# A nanobody against a DUF4160 protein, mutation by mutation

The starting design is a nanobody that rests its CDR loops and part of its framework against the target, a DUF4160 domain-containing protein from Bacteroidota. All structures and binding effects here are computed, and none has been measured.

Target sequence: MGKILILANYIFLIYGTDIYEKRKHIHVTYTHRGYKRACKFWLEPDITLDLNKKGDFSESELNEIKKLIVEHKEILISQLELFYSNQPVKAIRK

Starting nanobody: QVQLQESGGGLVQAGGSLRLSCAASGYTGSFDEMGWYRQAPGKEREFVAAINSDGNAAYADSVKGRFTISRDNAKNTVYLQMNSLKPEDTAVYYCAAASVDADDDNYWGQGTQVTVSS

Folding the sequences together gives this model.
């Protein structure tokens, strides 16, 4: 697993179990009071929700997550490229 | 402190089998993902296999069909069953574990040597 970006309570990450998925994507987790919520977005060709992995997020929360992904896309792509190259990845905290 | 301890490495002839184990201690939660990486002398570390908490696993193409990853969540332990071993599998095998809830990126073991002779 590689933690890519940490924005407050949101952790953006990639799993080693997905290392051979050719379509770039990002997992987004949020943990509050012991409840972990997680969703998945595709980054290619456009930033879109994986409809099979919405998590327990509302549509409003998913729209907010999408905005964060768009805002930080360059950081996300750069960090993912390190991970896919088997290089050490350290999460960027903002 | 979280510590990962690999075991089960050694010398084996080509076509043989080994089972690696990695036990985690000092972590009160469970890991979201555990896995194995390997590094041969003069080469970069490469991915071997990973397994998430749901039991979903992925493998490098070079080991598919020969290696099987499994985990025991109650023991915070991950295993790698290595069958039909080849000389090119010779490497130091590193255990890795990660949790979304942990402050650190990944935890790594010290490595265990696997040597496959022809």
């Amino acid at each position: 697993m590689g933690k890519i970006l940490i924005l407050a309570n949101y952790i953006f990450l990639i799993y080693g179990t997905d290392i051979y998925e050719k379509r770039k994507h990002i997992h987004v987790t949020y943990t509050h009071r012991g409840y972990k919520r997680a969703c998945k977005f595709w980054l290619e060709p456009d930033i879109t929700l994986d409809l099979n992995k919405k998590g327990d997020f509302s549509e409003s929360e998913l729209n907010e997550i999408k905005k964060l992904i768009v805002e930080h896309k360059e950081i996300l792509i750069s960090q993912l490229e390190l991970f896919y190259s088997n290089q050490p990845v350290k999460a960027i905290r903002k | 402190q979280v510590q990962l301890q690999e075991s089960g490495g050694g010398l084996v002839q080509a076509g043989g089998s080994l089972r690696l184990s990695c036990a985690a201690s000092g972590y009160t939660g469970s890991f979201d993902e555990m896995g194995w990486y390997r590094q041969a002398p003069g080469k970069e570390r490469e991915f071997v296999a990973a397994i998430n908490s749901d039991g979903n696993a992925a493998y490098a193409d070079s080991v598919k069909g020969r290696f099987t990853i499994s985990r025991d969540n109650a023991k915070n332990t991950v295993y790698l069953q290595m069958n039909s071993l080849k000389p090119e599998d010779t490497a130091v095998y590193y255990c890795a574990a990660a949790s979304v809830d942990a402050d650190d990126d990944n935890y790594w073991g010290q490595g265990t040597q696997v040597t496959v002779s022809s």

Numbering runs sequentially along each chain, with no antibody scheme. In the binder's CDR1, Asp32 forms a salt bridge with target Lys36, while Glu33 sits among target Met1, Tyr15, Gly16 and Thr17. Binder Phe47, Ala50 and Ala58 lie along the target loop from Gly16 to Tyr20. CDR3 meets the target's N-terminus at Met1 and Lys3, and its far end at Lys90 and Arg93.

## Ala98 to Tyr and Ala102 to Phe

What happens when two CDR3 alanines become aromatic?

The pair is disfavored by the calculation, and the starting design stays. Binder Ala98 originally rests against target Met1, and Ala102 makes a backbone hydrogen bond to target Lys3. The variant has no reliable pose. The rings may crowd the target's N-terminus, but neither can be blamed individually.

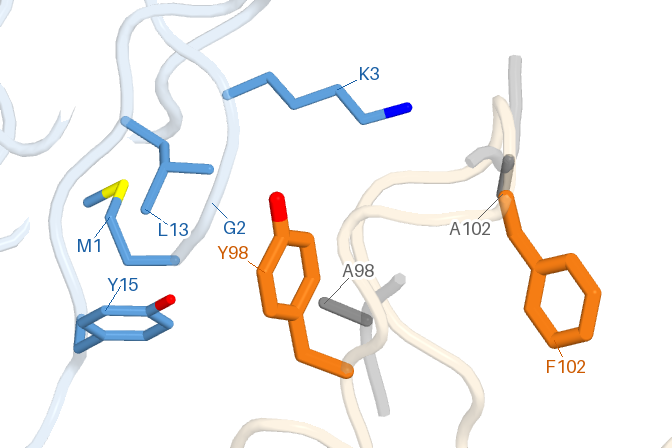
Ala98 to Tyr and Ala102 to Phe near target Met1, Lys3 and Tyr15, with old side chains gray, new ones orange and target residues blue. Only one of the repeated predictions is pictured each time, with dashes for its possible hydrogen bonds; the discussion ignores those that don't recur across predictions.

## Glu33 to Leu, Ile51 to Leu and Asn52 to Asp

How does a leucine in CDR1 fare alongside two modest CDR2 mutations?

The calculation strongly disfavors the set, so it is dropped. Binder Glu33 hydrogen-bonds to the backbone of target Met1, Gly16 and Thr17, which a leucine side chain cannot do. Binder Ile51 and Asn52 only graze target Thr17. Glutamate's loss is the likeliest cause, though the variant cannot be placed with confidence.

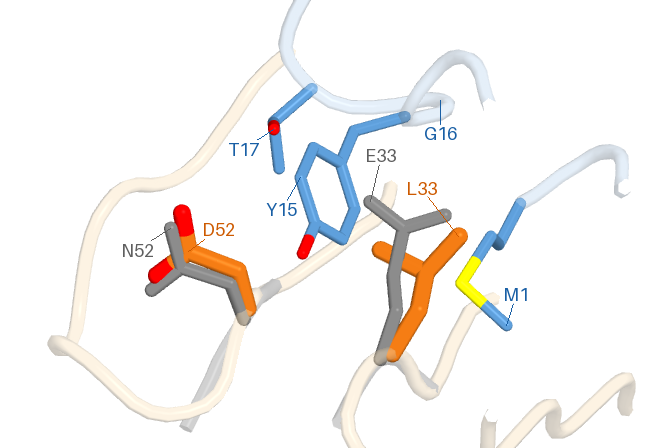
Glu33 to Leu and Asn52 to Asp, overlaid on the earlier pose beside target Met1 and Tyr15 to Thr17.

## Glu33 to Val

What if only the glutamate changes, to valine?

Valine is strongly disfavored and is not kept. Short, branched and nonpolar, it offers nothing to the target backbone or the Thr17 hydroxyl that the glutamate engages. No dependable pose emerges, which suggests that these bonds help position the binder.

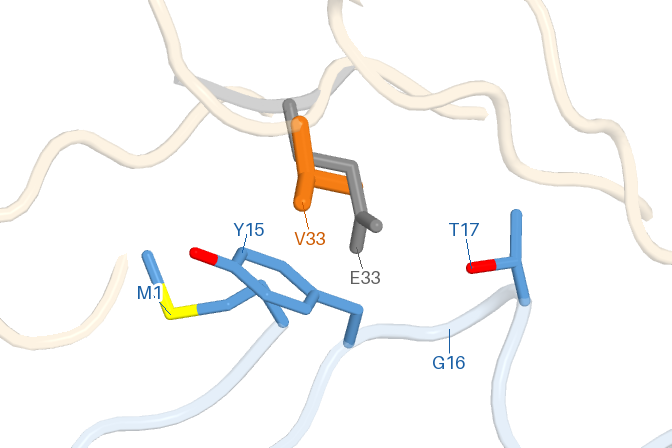
Glu33 to Val beside target Met1, Tyr15, Gly16 and Thr17.

## Glu33 to Asn

Does a polar replacement behave differently?

Asparagine, too, is strongly disfavored, and Glu33 stays. An amide can form hydrogen bonds, yet the model finds no convincing placement. Asparagine is shorter than glutamate and uncharged, so bridging target Met1 and Thr17 probably takes reach, negative charge or both.

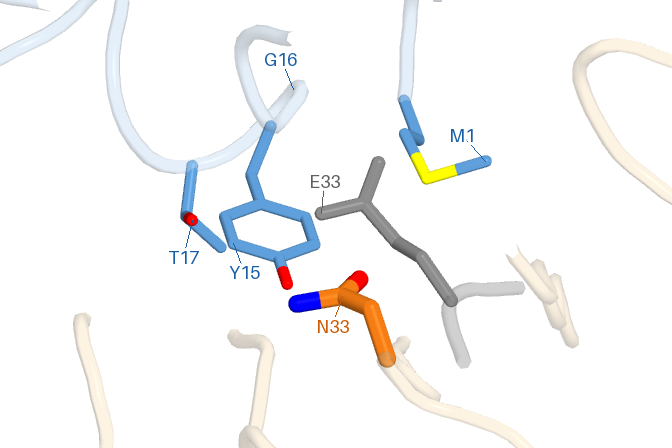
Glu33 to Asn with target Met1 and Tyr15 to Thr17.

## Asp104 to Pro and Asp105 to Phe

What comes of making two CDR3 aspartates nonpolar?

This round is disfavored by the calculation, and both aspartates remain. Binder Asp104 brushes target Lys3, and Asp105 lies against target Lys90. The new pose is uncertain. Removing acids near lysines could cost electrostatic attraction, and proline could also bend the loop.

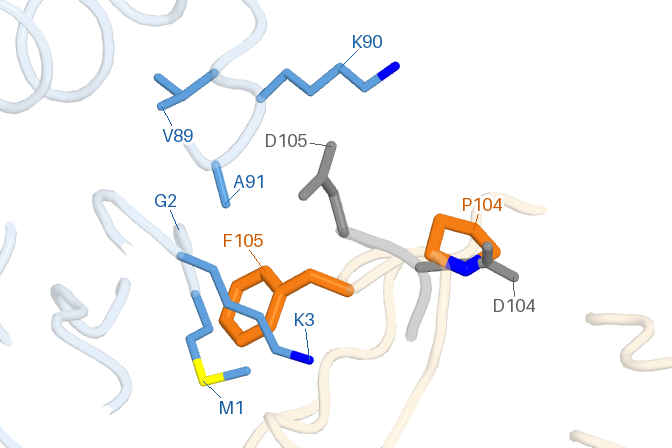
Asp104 to Pro and Asp105 to Phe, overlaid on the earlier pose near target Lys3 and Lys90.

## Asp105 to Trp

How does tryptophan do at position 105 alone?

The calculation strongly disfavors it, leaving the starting design in place. A bulky indole replaces the small acid beside target Lys90, and no trustworthy pose results. Lost charge and crowding are both plausible reasons.

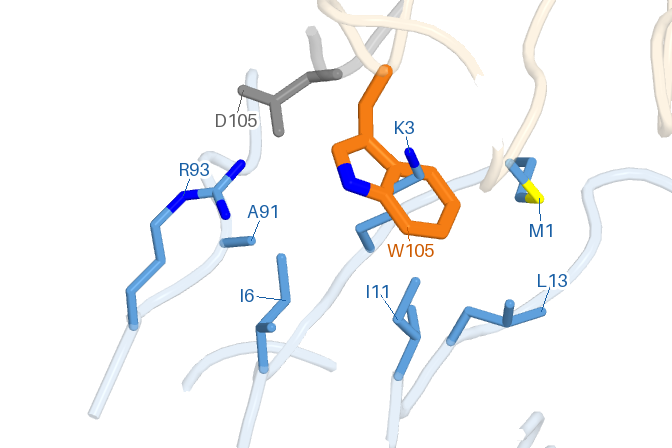
Asp105 to Trp, overlaid on the earlier pose near target Lys3, Ile11, Ala91 and Arg93.

## Ala57 to Thr and Ala102 to Leu

What follows from enlarging an alanine in each of CDR2 and CDR3?

The calculation is about indifferent, and neither mutation is carried forward. Binder Thr57 just reaches target Thr17, where alanine has no steady contact. Leu102 keeps the backbone hydrogen bond to target Lys3, while binder Val100 shifts from target Thr29 to Lys36. The added bulk seems to find little to do.

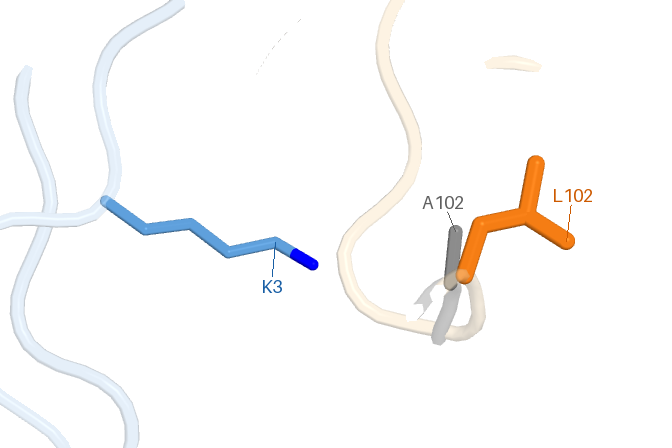
Ala102 to Leu beside target Lys3.

## Glu33 to Trp and Asn106 to Leu

What if two hydrogen-bonding side chains become hydrophobic?

Strongly disfavored by the calculation, the pair is discarded. Binder Glu33 and Asn106 both bond to the backbone of target Met1, and without them the pose is unresolved. The earlier replacements of Glu33 suggest that its loss would suffice, so this says little about Leu106.

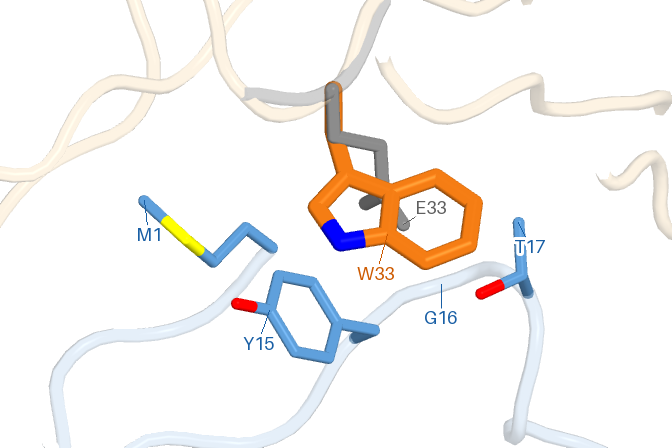
Glu33 to Trp, overlaid on the earlier pose beside target Met1 and Tyr15 to Thr17.

## Asp105 to Arg and Asn106 to Tyr

How does the end of CDR3 respond to a reversed charge and a ring?

The combination is disfavored and set aside. In the starting pose, arginine would bring positive charge near target Lys90, and tyrosine would replace the compact amide bonded to target Met1. Either could be responsible, and there is no reliable pose to tell them apart.

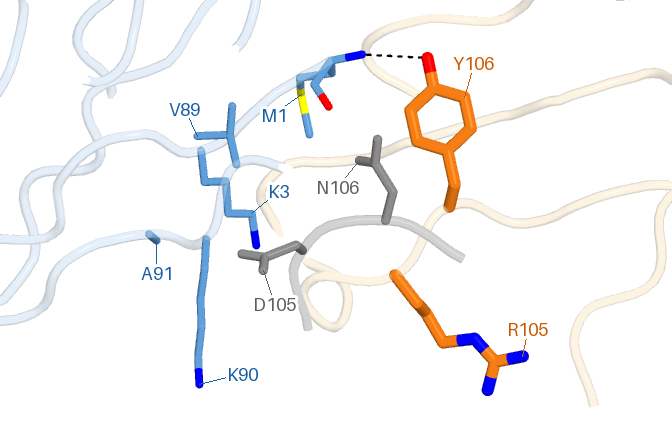
Asp105 to Arg and Asn106 to Tyr near target Met1, Lys3 and Lys90.

## Ala102 to Pro

What does a proline do in the middle of CDR3?

It is strongly favored by the calculation and gives the new best design so far. Alanine's backbone hydrogen bond to target Lys3 gives way to one with target Arg93, and the proline settles against target Ile11.

Elsewhere, binder Tyr37 and Arg45 reach target Asn86, and binder Asp32 meets target Met1, while binder Val100 loses its backbone bond to target Lys3. Proline restricts the backbone and offers a compact nonpolar surface. Since the variants with phenylalanine or leucine here bring no gain, loop shape probably matters more than hydrophobicity.

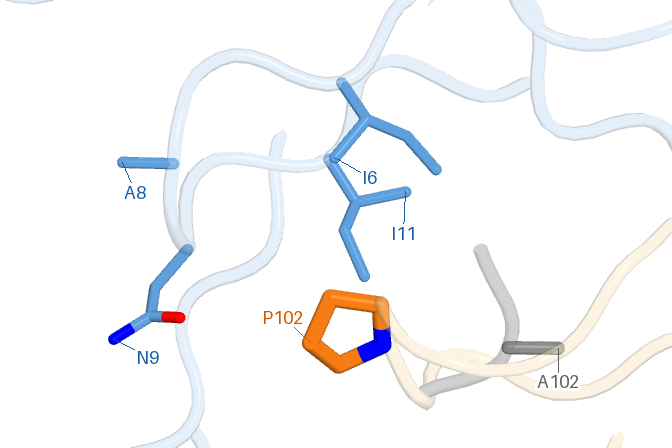
Ala102 to Pro near target Ile6, Asn9 and Ile11, with the old binder overlaid on the new pose.

## Asn52 to Asp and Asp101 to Asn

With Pro102 in place, what if CDR2 gains an acid and CDR3 loses one?

The calculation favors the exchange, and both mutations join the best design so far. Binder residue 52 still only skims target Thr17, and residue 101 stays at the edge of target Lys3 while leaving Ile11. Binder Tyr59 gains a backbone hydrogen bond to target Tyr20. That may contribute, but the mutated residues' own contacts do not explain the result.

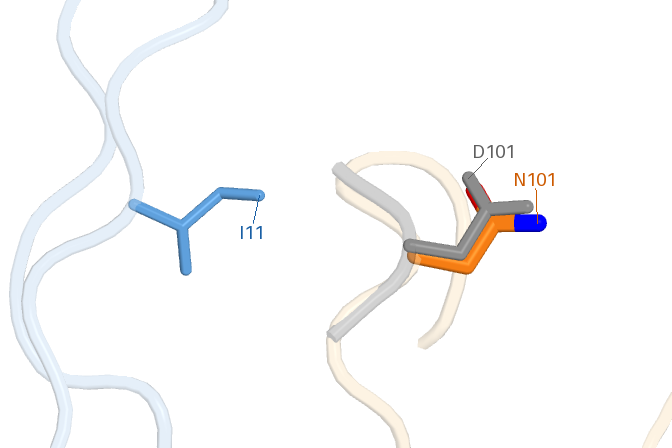
Asp101 to Asn beside target Ile11.

## Glu33 to Tyr, Ala50 to Tyr and Asn101 to Glu

How do two tyrosines and a CDR3 glutamate fare together?

The trio is strongly disfavored and goes no further. The binder adopts a different pose. Its residues 33 and 50 leave target Gly16, with Tyr33 now against target Thr31 and Gly34, and Tyr50 against target Arg33 and Gly34. Binder Glu101 meets target Met1 and makes a backbone bond to target Lys36. The rings probably cannot fit the original arrangement.

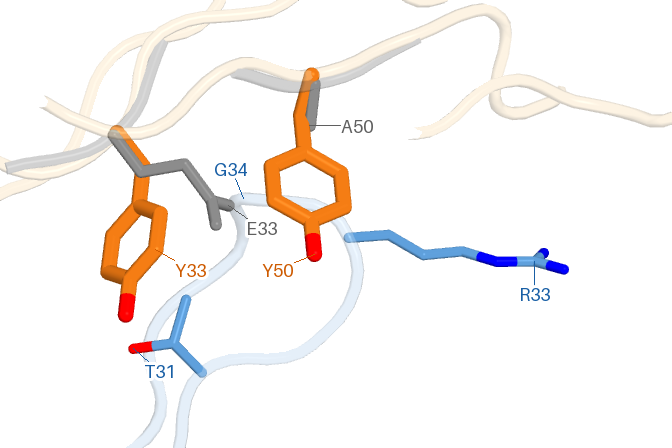
Glu33 to Tyr and Ala50 to Tyr near target Thr31, Arg33 and Gly34, with the old binder overlaid on the new pose.

## Ala58 to Gly

What is the effect of removing one methyl group from CDR2?

Glycine is disfavored by the calculation, so the best design so far is unchanged. Alanine's methyl rests on target Thr17, which glycine hardly reaches, and the bond from binder Tyr59 to target Tyr20 disappears. Lost packing and a looser backbone are reasonable explanations.

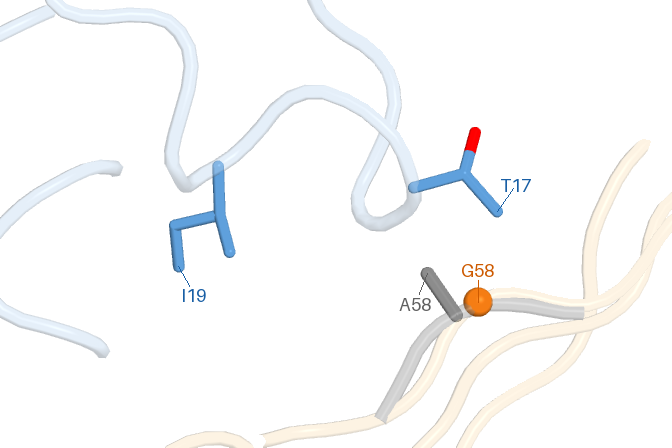
Ala58 to Gly near target Thr17 and Ile19.

## Asn56 to Arg, Ala58 to Gly and Ala98 to Leu

What if that glycine comes with an arginine and a leucine?

Together they are favored, and all three enter the best design so far. Where binder Ala98 touches target Met1, Leu98 fits against target Gly2, Lys3 and Tyr15. Binder Tyr37 moves from target Asn86 to Met1 and Pro88, and bonds to the Met1 backbone. Binder Glu33 gives up its own bond there, and Asp32 loses its packing on that methionine.

Binder Arg56, like the asparagine before it, only grazes target Thr17, and Gly58 makes faint contacts. Because glycine alone is disfavored, its companions apparently compensate. Leucine's broader packing is the more visible candidate, but no variant isolates it.

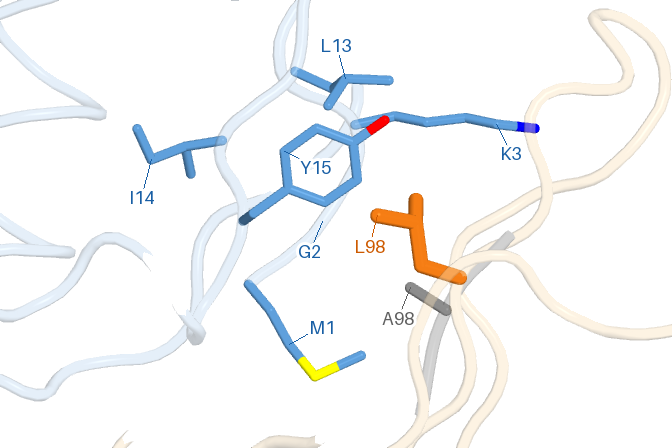
Ala98 to Leu among target Met1, Gly2, Lys3 and Tyr15.

## Met34 to Tyr

What does a ring do next door to binder Glu33?

The calculation strongly disfavors it, and methionine stays. Either residue makes only glancing contact with target Met1. However, binder Glu33 loses its hydrogen bonds to target Thr17, and binder Tyr37 slips from target Pro88 back to Asn86, which binder Arg45 also contacts. Position 34 usually points into a nanobody's core, so tyrosine may displace Glu33 from behind.

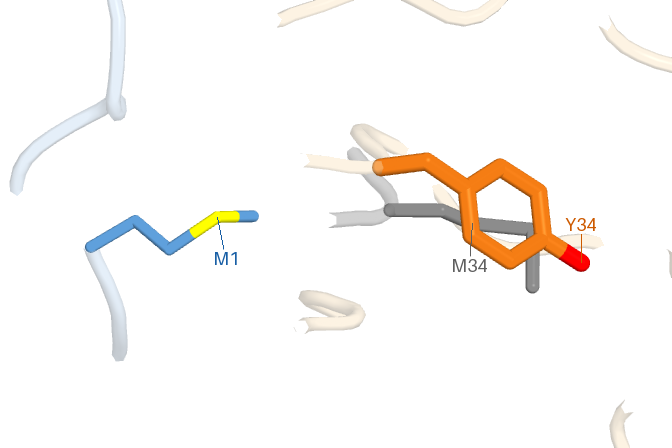
Met34 to Tyr beside target Met1.

## Arg56 to Leu and Asn106 to Gln

How does a CDR2 leucine combine with a longer CDR3 amide?

This pair is strongly disfavored and is left behind. Binder Leu56 gains packing against target Thr17. But Asn106 lies against target Gly2 and Lys3 and now bonds to the Lys3 backbone, whereas Gln106 scarcely engages them. Binder Tyr37 and Ala96 also lose their packing on target Met1, and binder Val100 its backbone bond to target Thr31. The longer amide may spoil a close fit, though the leucine could share the blame.

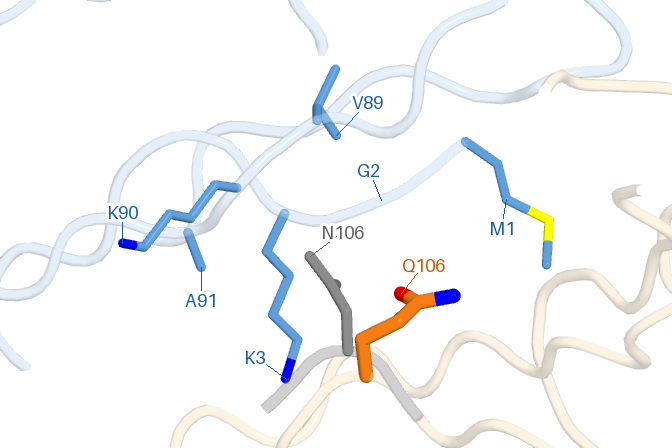
Asn106 to Gln near target Met1, Gly2 and Lys3.

## Ala50 to Asn

What happens when the alanine facing target Gly16 becomes an amide?

Asparagine is strongly disfavored by the calculation, and Ala50 is retained. Glycine has no side chain, so the binder's methyl sits directly against target backbone. A larger, polar group probably lacks room there, although the variant yields no firm pose to confirm it.

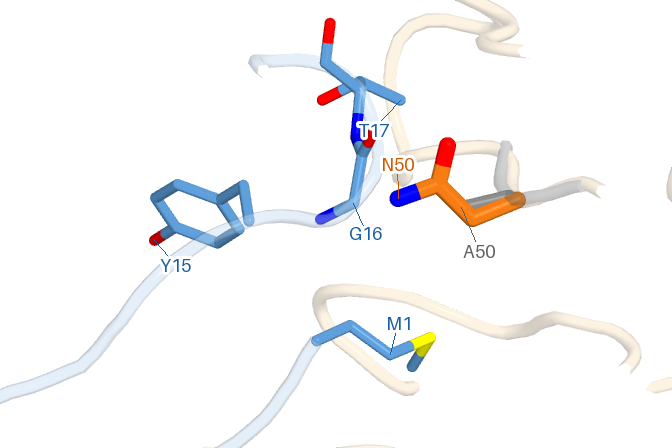
Ala50 to Asn, overlaid on the earlier pose near target Tyr15, Gly16 and Thr17.

## Arg56 to Lys and Asp103 to Leu

What comes of swapping one basic residue for another while replacing a CDR3 acid?

The calculation has no clear preference, so neither mutation is adopted. Binder Lys56 leans on target Thr17 and forms a salt bridge with target Asp18, while residue 103 remains at the fringe of target Arg93. The contacts do not explain the tie, though an exposed salt bridge often gains little over contact with water.

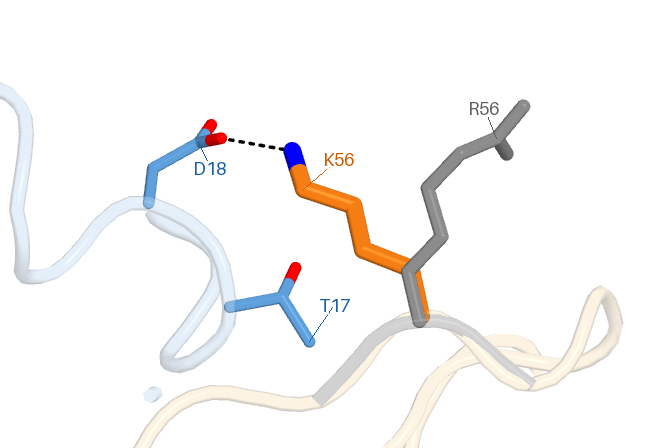
Arg56 to Lys beside target Thr17 and Asp18.

## The resulting design

The best design overall carries Asn52 to Asp, Asn56 to Arg, Ala58 to Gly, Ala98 to Leu, Asp101 to Asn and Ala102 to Pro. The calculation strongly favors it over the start, and its interface is predicted with confidence.

Final nanobody: QVQLQESGGGLVQAGGSLRLSCAASGYTGSFDEMGWYRQAPGKEREFVAAIDSDGRAGYADSVKGRFTISRDNAKNTVYLQMNSLKPEDTAVYYCAALSVNPDDDNYWGQGTQVTVSS

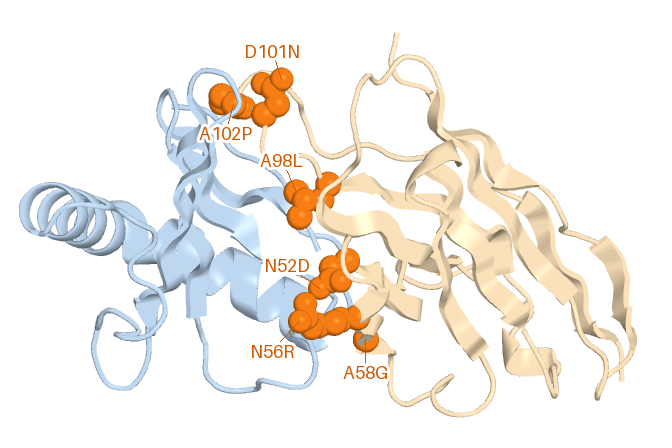
The final complex, with the target pale blue, the binder pale orange and side chains that differ from the start as orange spheres.

## What this target wants from a binder

At the target's Gly16 and Thr17, the predictions favor a glutamate at binder position 33 to accept hydrogen bonds, with a small alanine at 50. Every variant lacking Glu33 is strongly disfavored, as are those that enlarge Ala50 or put tyrosine at 34.

At the target's N-terminus, the favored design packs with binder Tyr37 and Leu98 and keeps the short amide of Asn106. Proline at binder position 102, against target Asn9 and Ile11, gives the clearest predicted gain from a single mutation. An acid suits binder position 105, where aspartate ends up paired with target Arg93.

The predictions argue against aromatic residues at 105 and, less certainly because other mutations came along, against replacing Asn106. Asp52, Arg56, Leu98 and Asn101 are supported only in combinations, and Gly58 is disfavored by itself. Overall, they favor keeping the binder's close polar contacts with the target backbone and adding compact nonpolar packing from CDR3, while avoiding new bulky rings at these sites.